Researcher: The binder covers a stretch of strands and a neighbouring loop and short helix on a BMC domain-containing protein from unclassified Caudoviricetes.

The target: MMGRMQVKDVESTKRVLSMADDQSKLILTEALGSGVAVIEVAGSSYSAYASIVLDKESAVILGERLIEFGSQP

The starting antibody Fv, with heavy (HC) and light (LC) chains each numbered sequentially: VH: EVQLVESGGGVVQPGRSLRLSCAASEFDFMFYPMHWVRQAPGKGLEWVALITLMGGIIYYADSVKGRFTISRDNSKNTLYLQMNSLRAEDTAVYYCARDDYSSDSGSHALGVWGQGTTVTVSS VL: EIVMTQSPAFMSATPGDKVNISCKASQDVSSFLNWYQQKPGEAAIFIIQEASKLQPGISPRFSGSGYGTDFTLTINNIESEDAAYYFCLQTYDTPFTFGGGTKVEIK

Modeller: All structures and binding effects here are computed, not measured, and may be mistaken. HC Leu50, HC His108, LC Thr94 and LC Phe96 gather around target Tyr46, while the second HC loop lies across the strands.

Researcher: Before I order HC Leu53 to Lys with LC Tyr92 to Ile, do they hurt predicted binding?

Modeller: No, they're essentially neutral. Lys53 trades contact with target Val38 for a hydrogen bond to Ser51. Ile92 keeps the main-chain bonds to target Ser47, which need no particular side chain. The starting design remains the current lead.

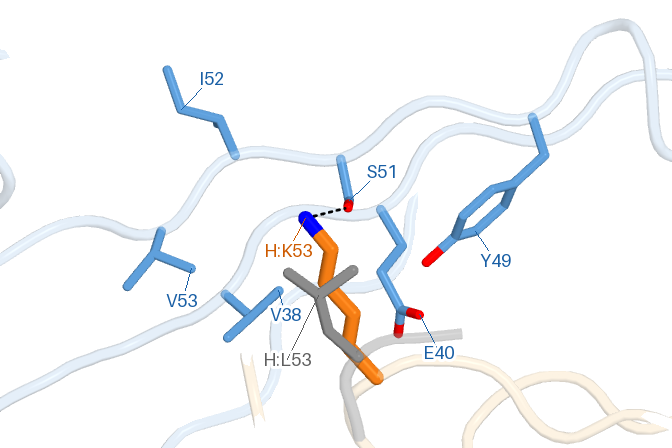
HC Leu53 to Lys near target Val38 and Ser51, with the old side chain gray, the new orange and target residues blue. Throughout, dashed lines are the polar contacts of just the one model drawn; some don't hold up in repeat predictions, and the text doesn't count them.

Researcher: Is it a worse binder after HC Phe31 to Leu and HC Tyr101 to Met?

Modeller: No, it's predicted to bind about the same. Leu31 still covers target Val53, while Met101 leaves target Ala50 and only grazes Tyr49. Neither is kept.

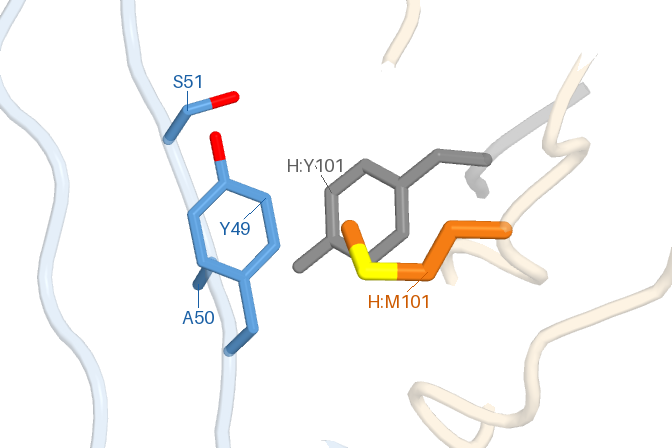
HC Tyr101 to Met near target Tyr49 and Ala50.

Researcher: Do HC Phe31 to Val and HC Met54 to Lys make it better?

Modeller: No, worse in prediction, with no reliable placement on the target. Met54 rests on target Thr29, Ala31 and Val38, a largely nonpolar patch that probably disfavors charge, though the shorter Val31 may also contribute.

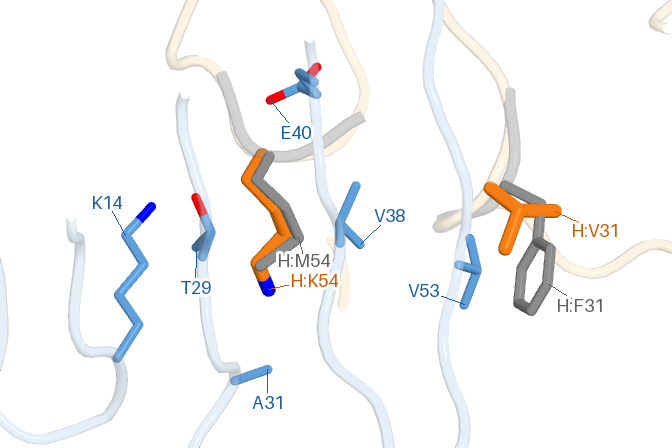
HC Met54 to Lys and Phe31 to Val, laid onto the earlier pose, near target Thr29, Val38 and Val53.

Researcher: Claim: HC Tyr101 to Arg beats the current lead. Agree or disagree?

Modeller: Agree, it's predicted to bind better. Arg101 keeps contact with target Ala50 and hydrogen-bonds to the Tyr49 backbone, which HC His108 now also reaches. HC Pro33 settles against Tyr49. A long hydrogen-bond donor plausibly suits this exposed main chain. This becomes the current lead.

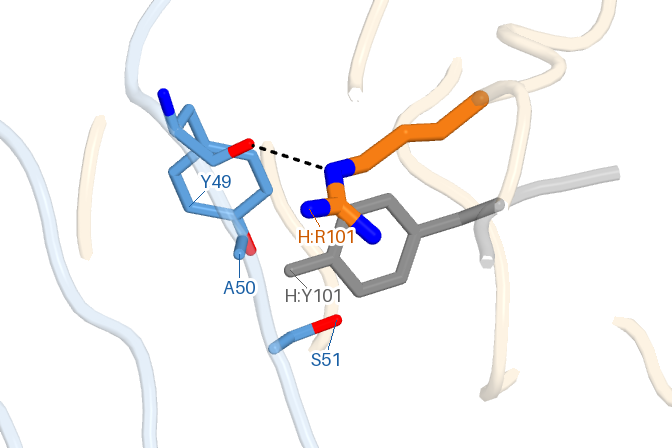
HC Tyr101 to Arg near target Tyr49, Ala50 and Ser51.

Researcher: Assume HC Phe31 to Tyr and HC Gly56 to Glu are introduced. Is binding predicted to drop?

Modeller: No, it's predicted to rise, and both carry forward. Tyr31 stays on target Val53. Where glycine hardly reaches the target, Glu56 forms a salt bridge with Lys14 and lies against Val16 and Ile27. That looks the likelier cause, but this trial can't separate the two.

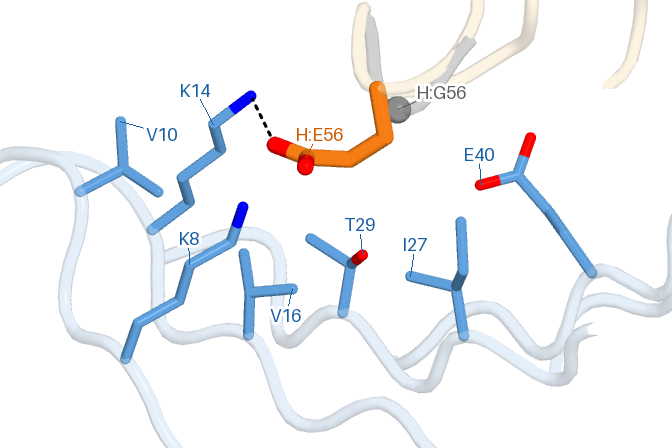
HC Gly56 to Glu near target Lys14, Val16 and Ile27.

Researcher: Do HC Tyr31 to Gln and HC Thr52 to Ile weaken the interaction?

Modeller: Yes, greatly in prediction, and no dependable pose emerges. Isoleucine lacks the hydroxyl that bonds Thr52 to target Glu40, and glutamine offers Val53 a less hydrophobic partner. Either could matter.

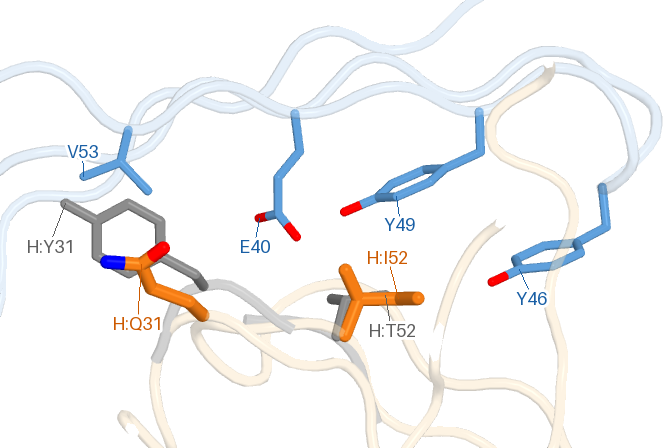
HC Thr52 to Ile and Tyr31 to Gln near target Glu40, Tyr49 and Val53.

Researcher: Would ordering LC Tyr92 to His cost me any binding?

Modeller: No, it's predicted to be neutral. His92 gives up the tyrosine's packing against target Ser45 and Ser47 but adds hydrogen bonds to Ser47 and the Tyr46 backbone, apparently an even exchange. Tyrosine stays.

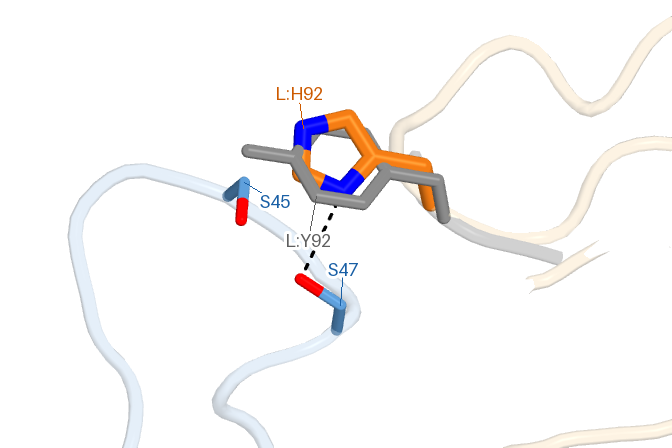
LC Tyr92 to His near target Ser45 and Ser47.

Researcher: Is it worse than the current lead after HC Thr52 to Ser and HC Arg101 to Met?

Modeller: Yes, predicted binding is far worse. Ser52 retains target Glu40 and Tyr49, and Met101 touches Ala50 and Tyr49, but HC Asp99 loses its hydrogen bond to target Tyr46. Those modest changes don't fully explain so large a drop.

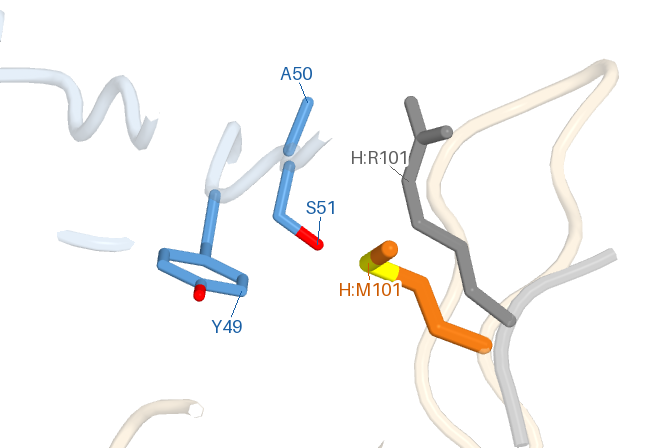
HC Arg101 to Met near target Tyr49 and Ala50.

Researcher: Do HC Leu53 to Phe and HC Tyr59 to Glu improve it?

Modeller: No, they make a far worse predicted binder. Phe53 keeps target Val38 and Ser51 but also presses on Glu40, an awkward neighbour for a nonpolar ring. Glu59 loses the tyrosine's light touch on target Tyr46, and HC Met30 leaves Val36.

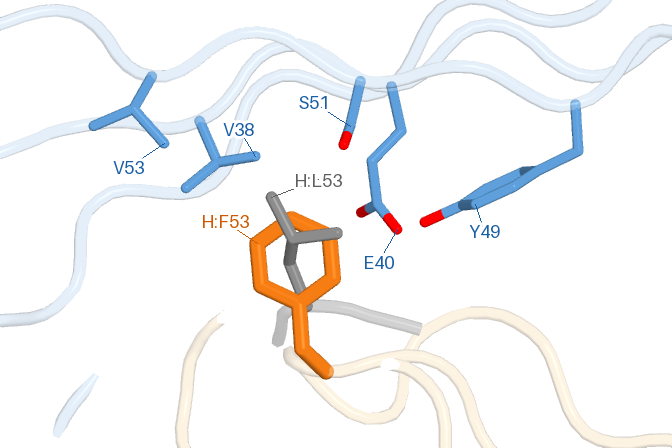
HC Leu53 to Phe near target Val38, Glu40 and Ser51.

Researcher: Claim: HC Met54 to Tyr with HC Asp99 to Glu binds better. Agreed?

Modeller: Agreed, as a prediction, and this becomes the current lead. Both keep their partners: Tyr54 covers target Thr29, Ala31 and Val38, its backbone bonded to Lys14, and Glu99 bonds to target Tyr46. HC Arg101 gains a bond to the target Ser51 backbone. A broader ring and a longer acid may fit better, but neither earns the credit alone.

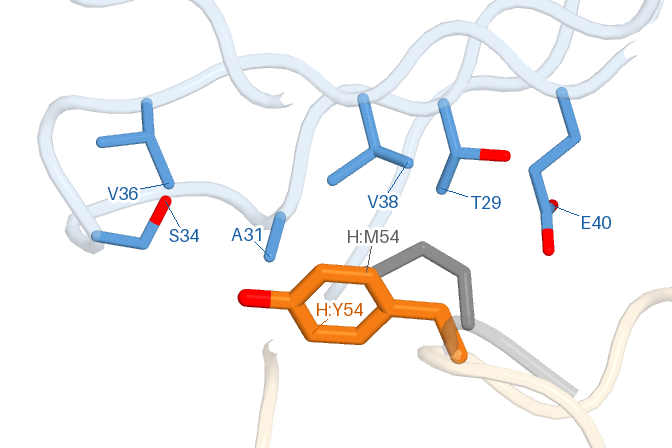
HC Met54 to Tyr near target Thr29, Ala31 and Val38.

Researcher: Suppose LC Tyr92 to Gln goes in. Does predicted binding fall?

Modeller: No, it stays level. Gln92 replaces ring packing with hydrogen bonds to target Ser45 and Ser47 and preserves the main-chain pairing. These serines seem to accept either chemistry, and tyrosine remains.

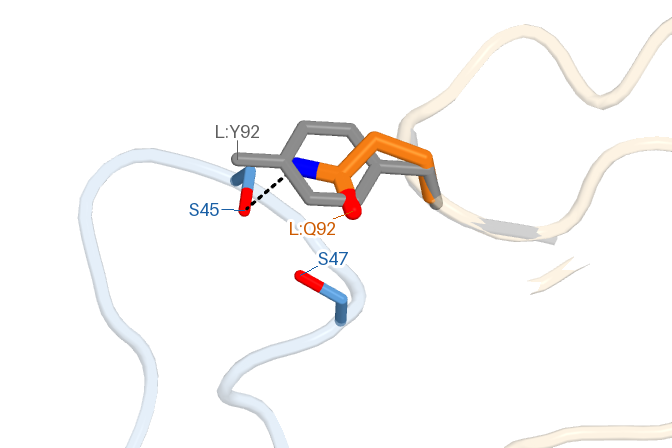
LC Tyr92 to Gln near target Ser45 and Ser47.

Researcher: Do HC Leu53 to Tyr and HC Glu56 to Tyr loosen the interaction?

Modeller: Yes, they're predicted to weaken it severely, leaving the pose uncertain. Tyr56 cannot make the salt bridge to target Lys14, and Tyr53 may be too bulky for leucine's place on Val38.

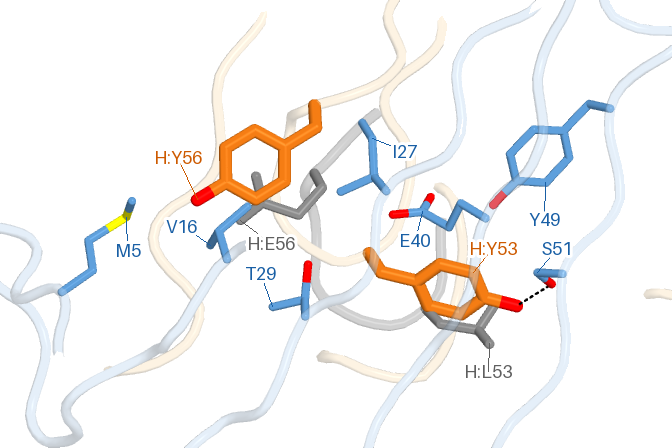
HC Glu56 to Tyr and Leu53 to Tyr near target Val16, Ile27 and Glu40.

Researcher: Before I order HC Leu53 to Phe by itself, does it hurt?

Modeller: Yes, predicted binding suffers badly, so this substitution alone is enough. The ring reaches beyond target Val38 to Glu40 and Ser51, and HC Pro33 loses Tyr49. It touches more, but probably crowds Glu40, the partner of HC Thr52.

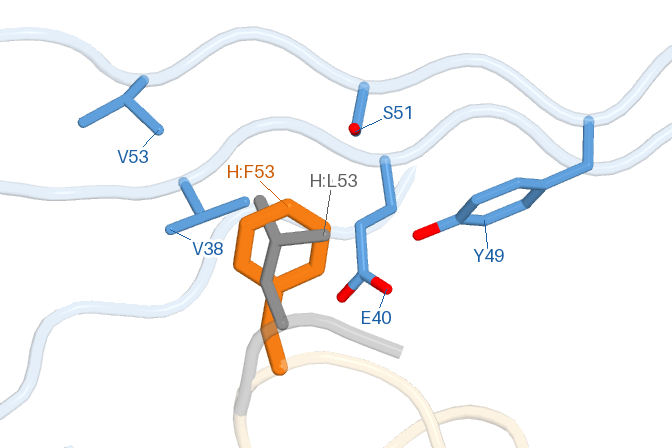
HC Leu53 to Phe near target Val38, Glu40 and Ser51.

Researcher: Is it a worse binder after HC Tyr54 to Ile and HC Glu56 to Gln?

Modeller: Yes, it's predicted to bind worse. The shorter Ile54 no longer reaches target Ala31. Uncharged Gln56 gives up target Lys14, Val16 and Ile27, touching Thr29 instead. Both losses could contribute.

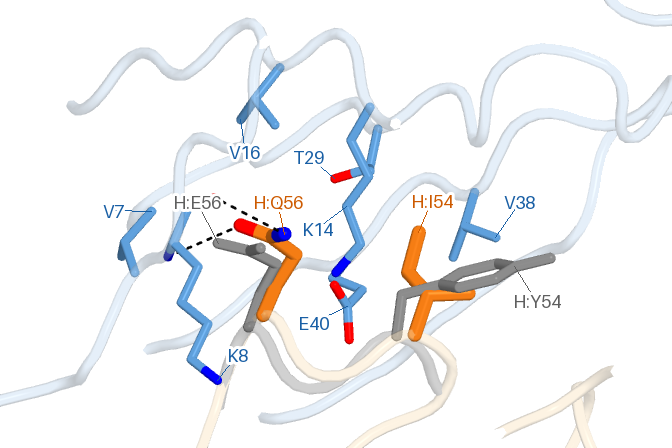
HC Glu56 to Gln and Tyr54 to Ile near target Lys14, Val16 and Thr29.

Researcher: Do HC Arg101 to Tyr and LC Tyr92 to Trp make a better binder?

Modeller: No, it's predicted to be no different, so neither is kept. Tyr101 holds target Ala50 but loses the Ser51 backbone bond, while Trp92 keeps target Ser47 and drops Ser45. Arginine's earlier advantage may depend on context, or tryptophan may compensate; the contacts don't settle it.

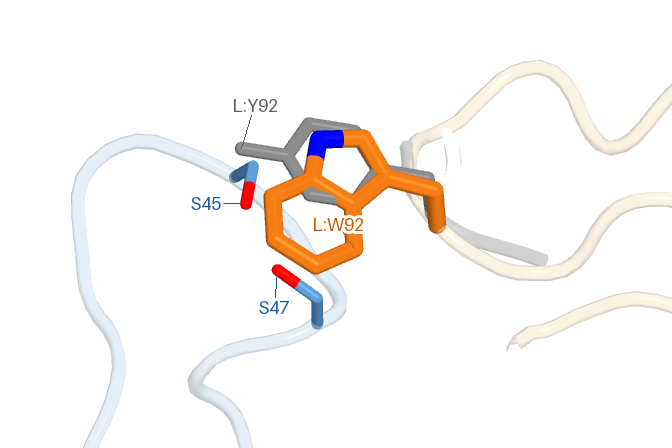
LC Tyr92 to Trp near target Ser45 and Ser47.

Researcher: Claim: LC Phe32 to Tyr improves on the current lead. Agree or disagree?

Modeller: Disagree; predicted binding is about equal. Either ring rests against target Ser47, and the added hydroxyl finds no target partner. Phenylalanine stays.

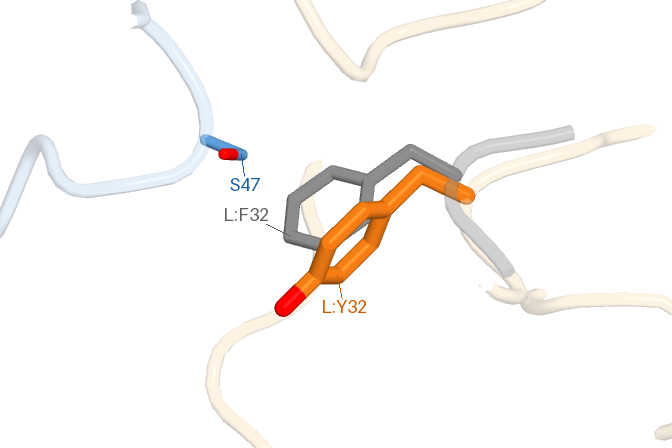
LC Phe32 to Tyr near target Ser47.

Researcher: Assume HC Tyr54 to Lys and LC Tyr92 to Ser. Is binding predicted to drop?

Modeller: Yes, steeply. Lys54 keeps its backbone bond to target Lys14 but loses Ala31 and Val38, and Ser92 retains only the main-chain pairing with target Ser47. Since LC position 92 tolerates several replacements, I suspect the lysine, though serine's small size could also matter.

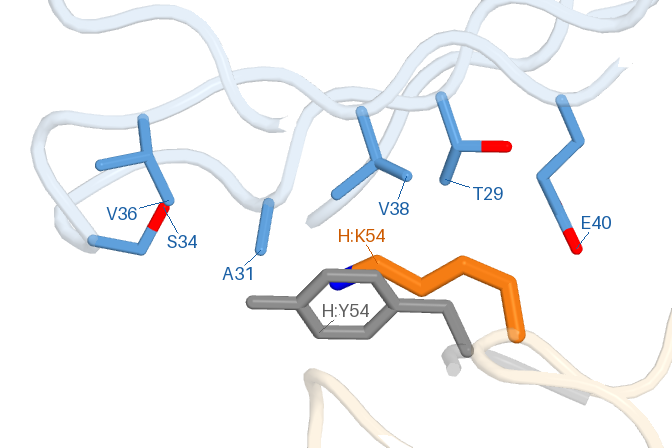
HC Tyr54 to Lys near target Thr29, Ala31 and Val38.

Researcher: Which design comes out best?

Modeller: The one carrying HC Phe31 to Tyr, Met54 to Tyr, Gly56 to Glu, Asp99 to Glu and Tyr101 to Arg, with LC unchanged. It's predicted to bind far better than the start, with moderate confidence in the interface.

Its sequence: VH: EVQLVESGGGVVQPGRSLRLSCAASEFDFMYYPMHWVRQAPGKGLEWVALITLYGEIIYYADSVKGRFTISRDNSKNTLYLQMNSLRAEDTAVYYCAREDRSSDSGSHALGVWGQGTTVTVSS VL: EIVMTQSPAFMSATPGDKVNISCKASQDVSSFLNWYQQKPGEAAIFIIQEASKLQPGISPRFSGSGYGTDFTLTINNIESEDAAYYFCLQTYDTPFTFGGGTKVEIK

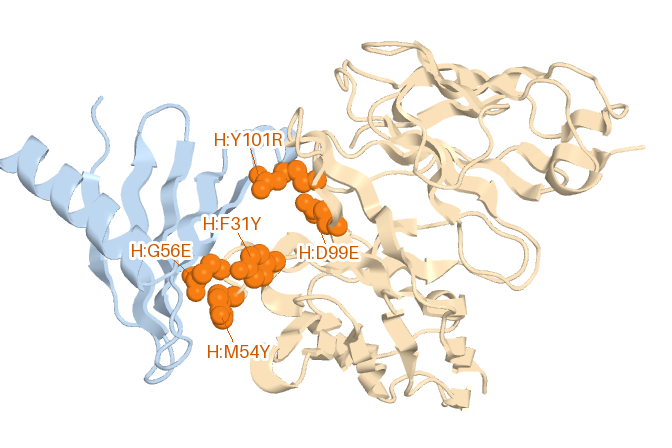
The final complex, with the target pale blue, the binder pale orange and side chains that differ from the start as orange spheres.

Researcher: What does this target want from a binder?

Modeller: On the strands, the predictions favor a large uncharged side chain at HC 54 over target Thr29, Ala31 and Val38, an acid at HC 56 for Lys14, threonine at HC 52 for Glu40, and a sizeable ring or leucine at HC 31 for Val53. They favor keeping target Tyr46 surrounded, with an acid at HC 99 bonding to it. Arginine at HC 101 suits the backbone around target Ala50, though its benefit varies. LC 92 pairs with target Ser47 through its main chain and accepts varied side chains.

They argue most directly against a ring at HC 53. From paired substitutions, they also discourage lysine at HC 54, replacing HC Thr52 and removing the charge at HC 56.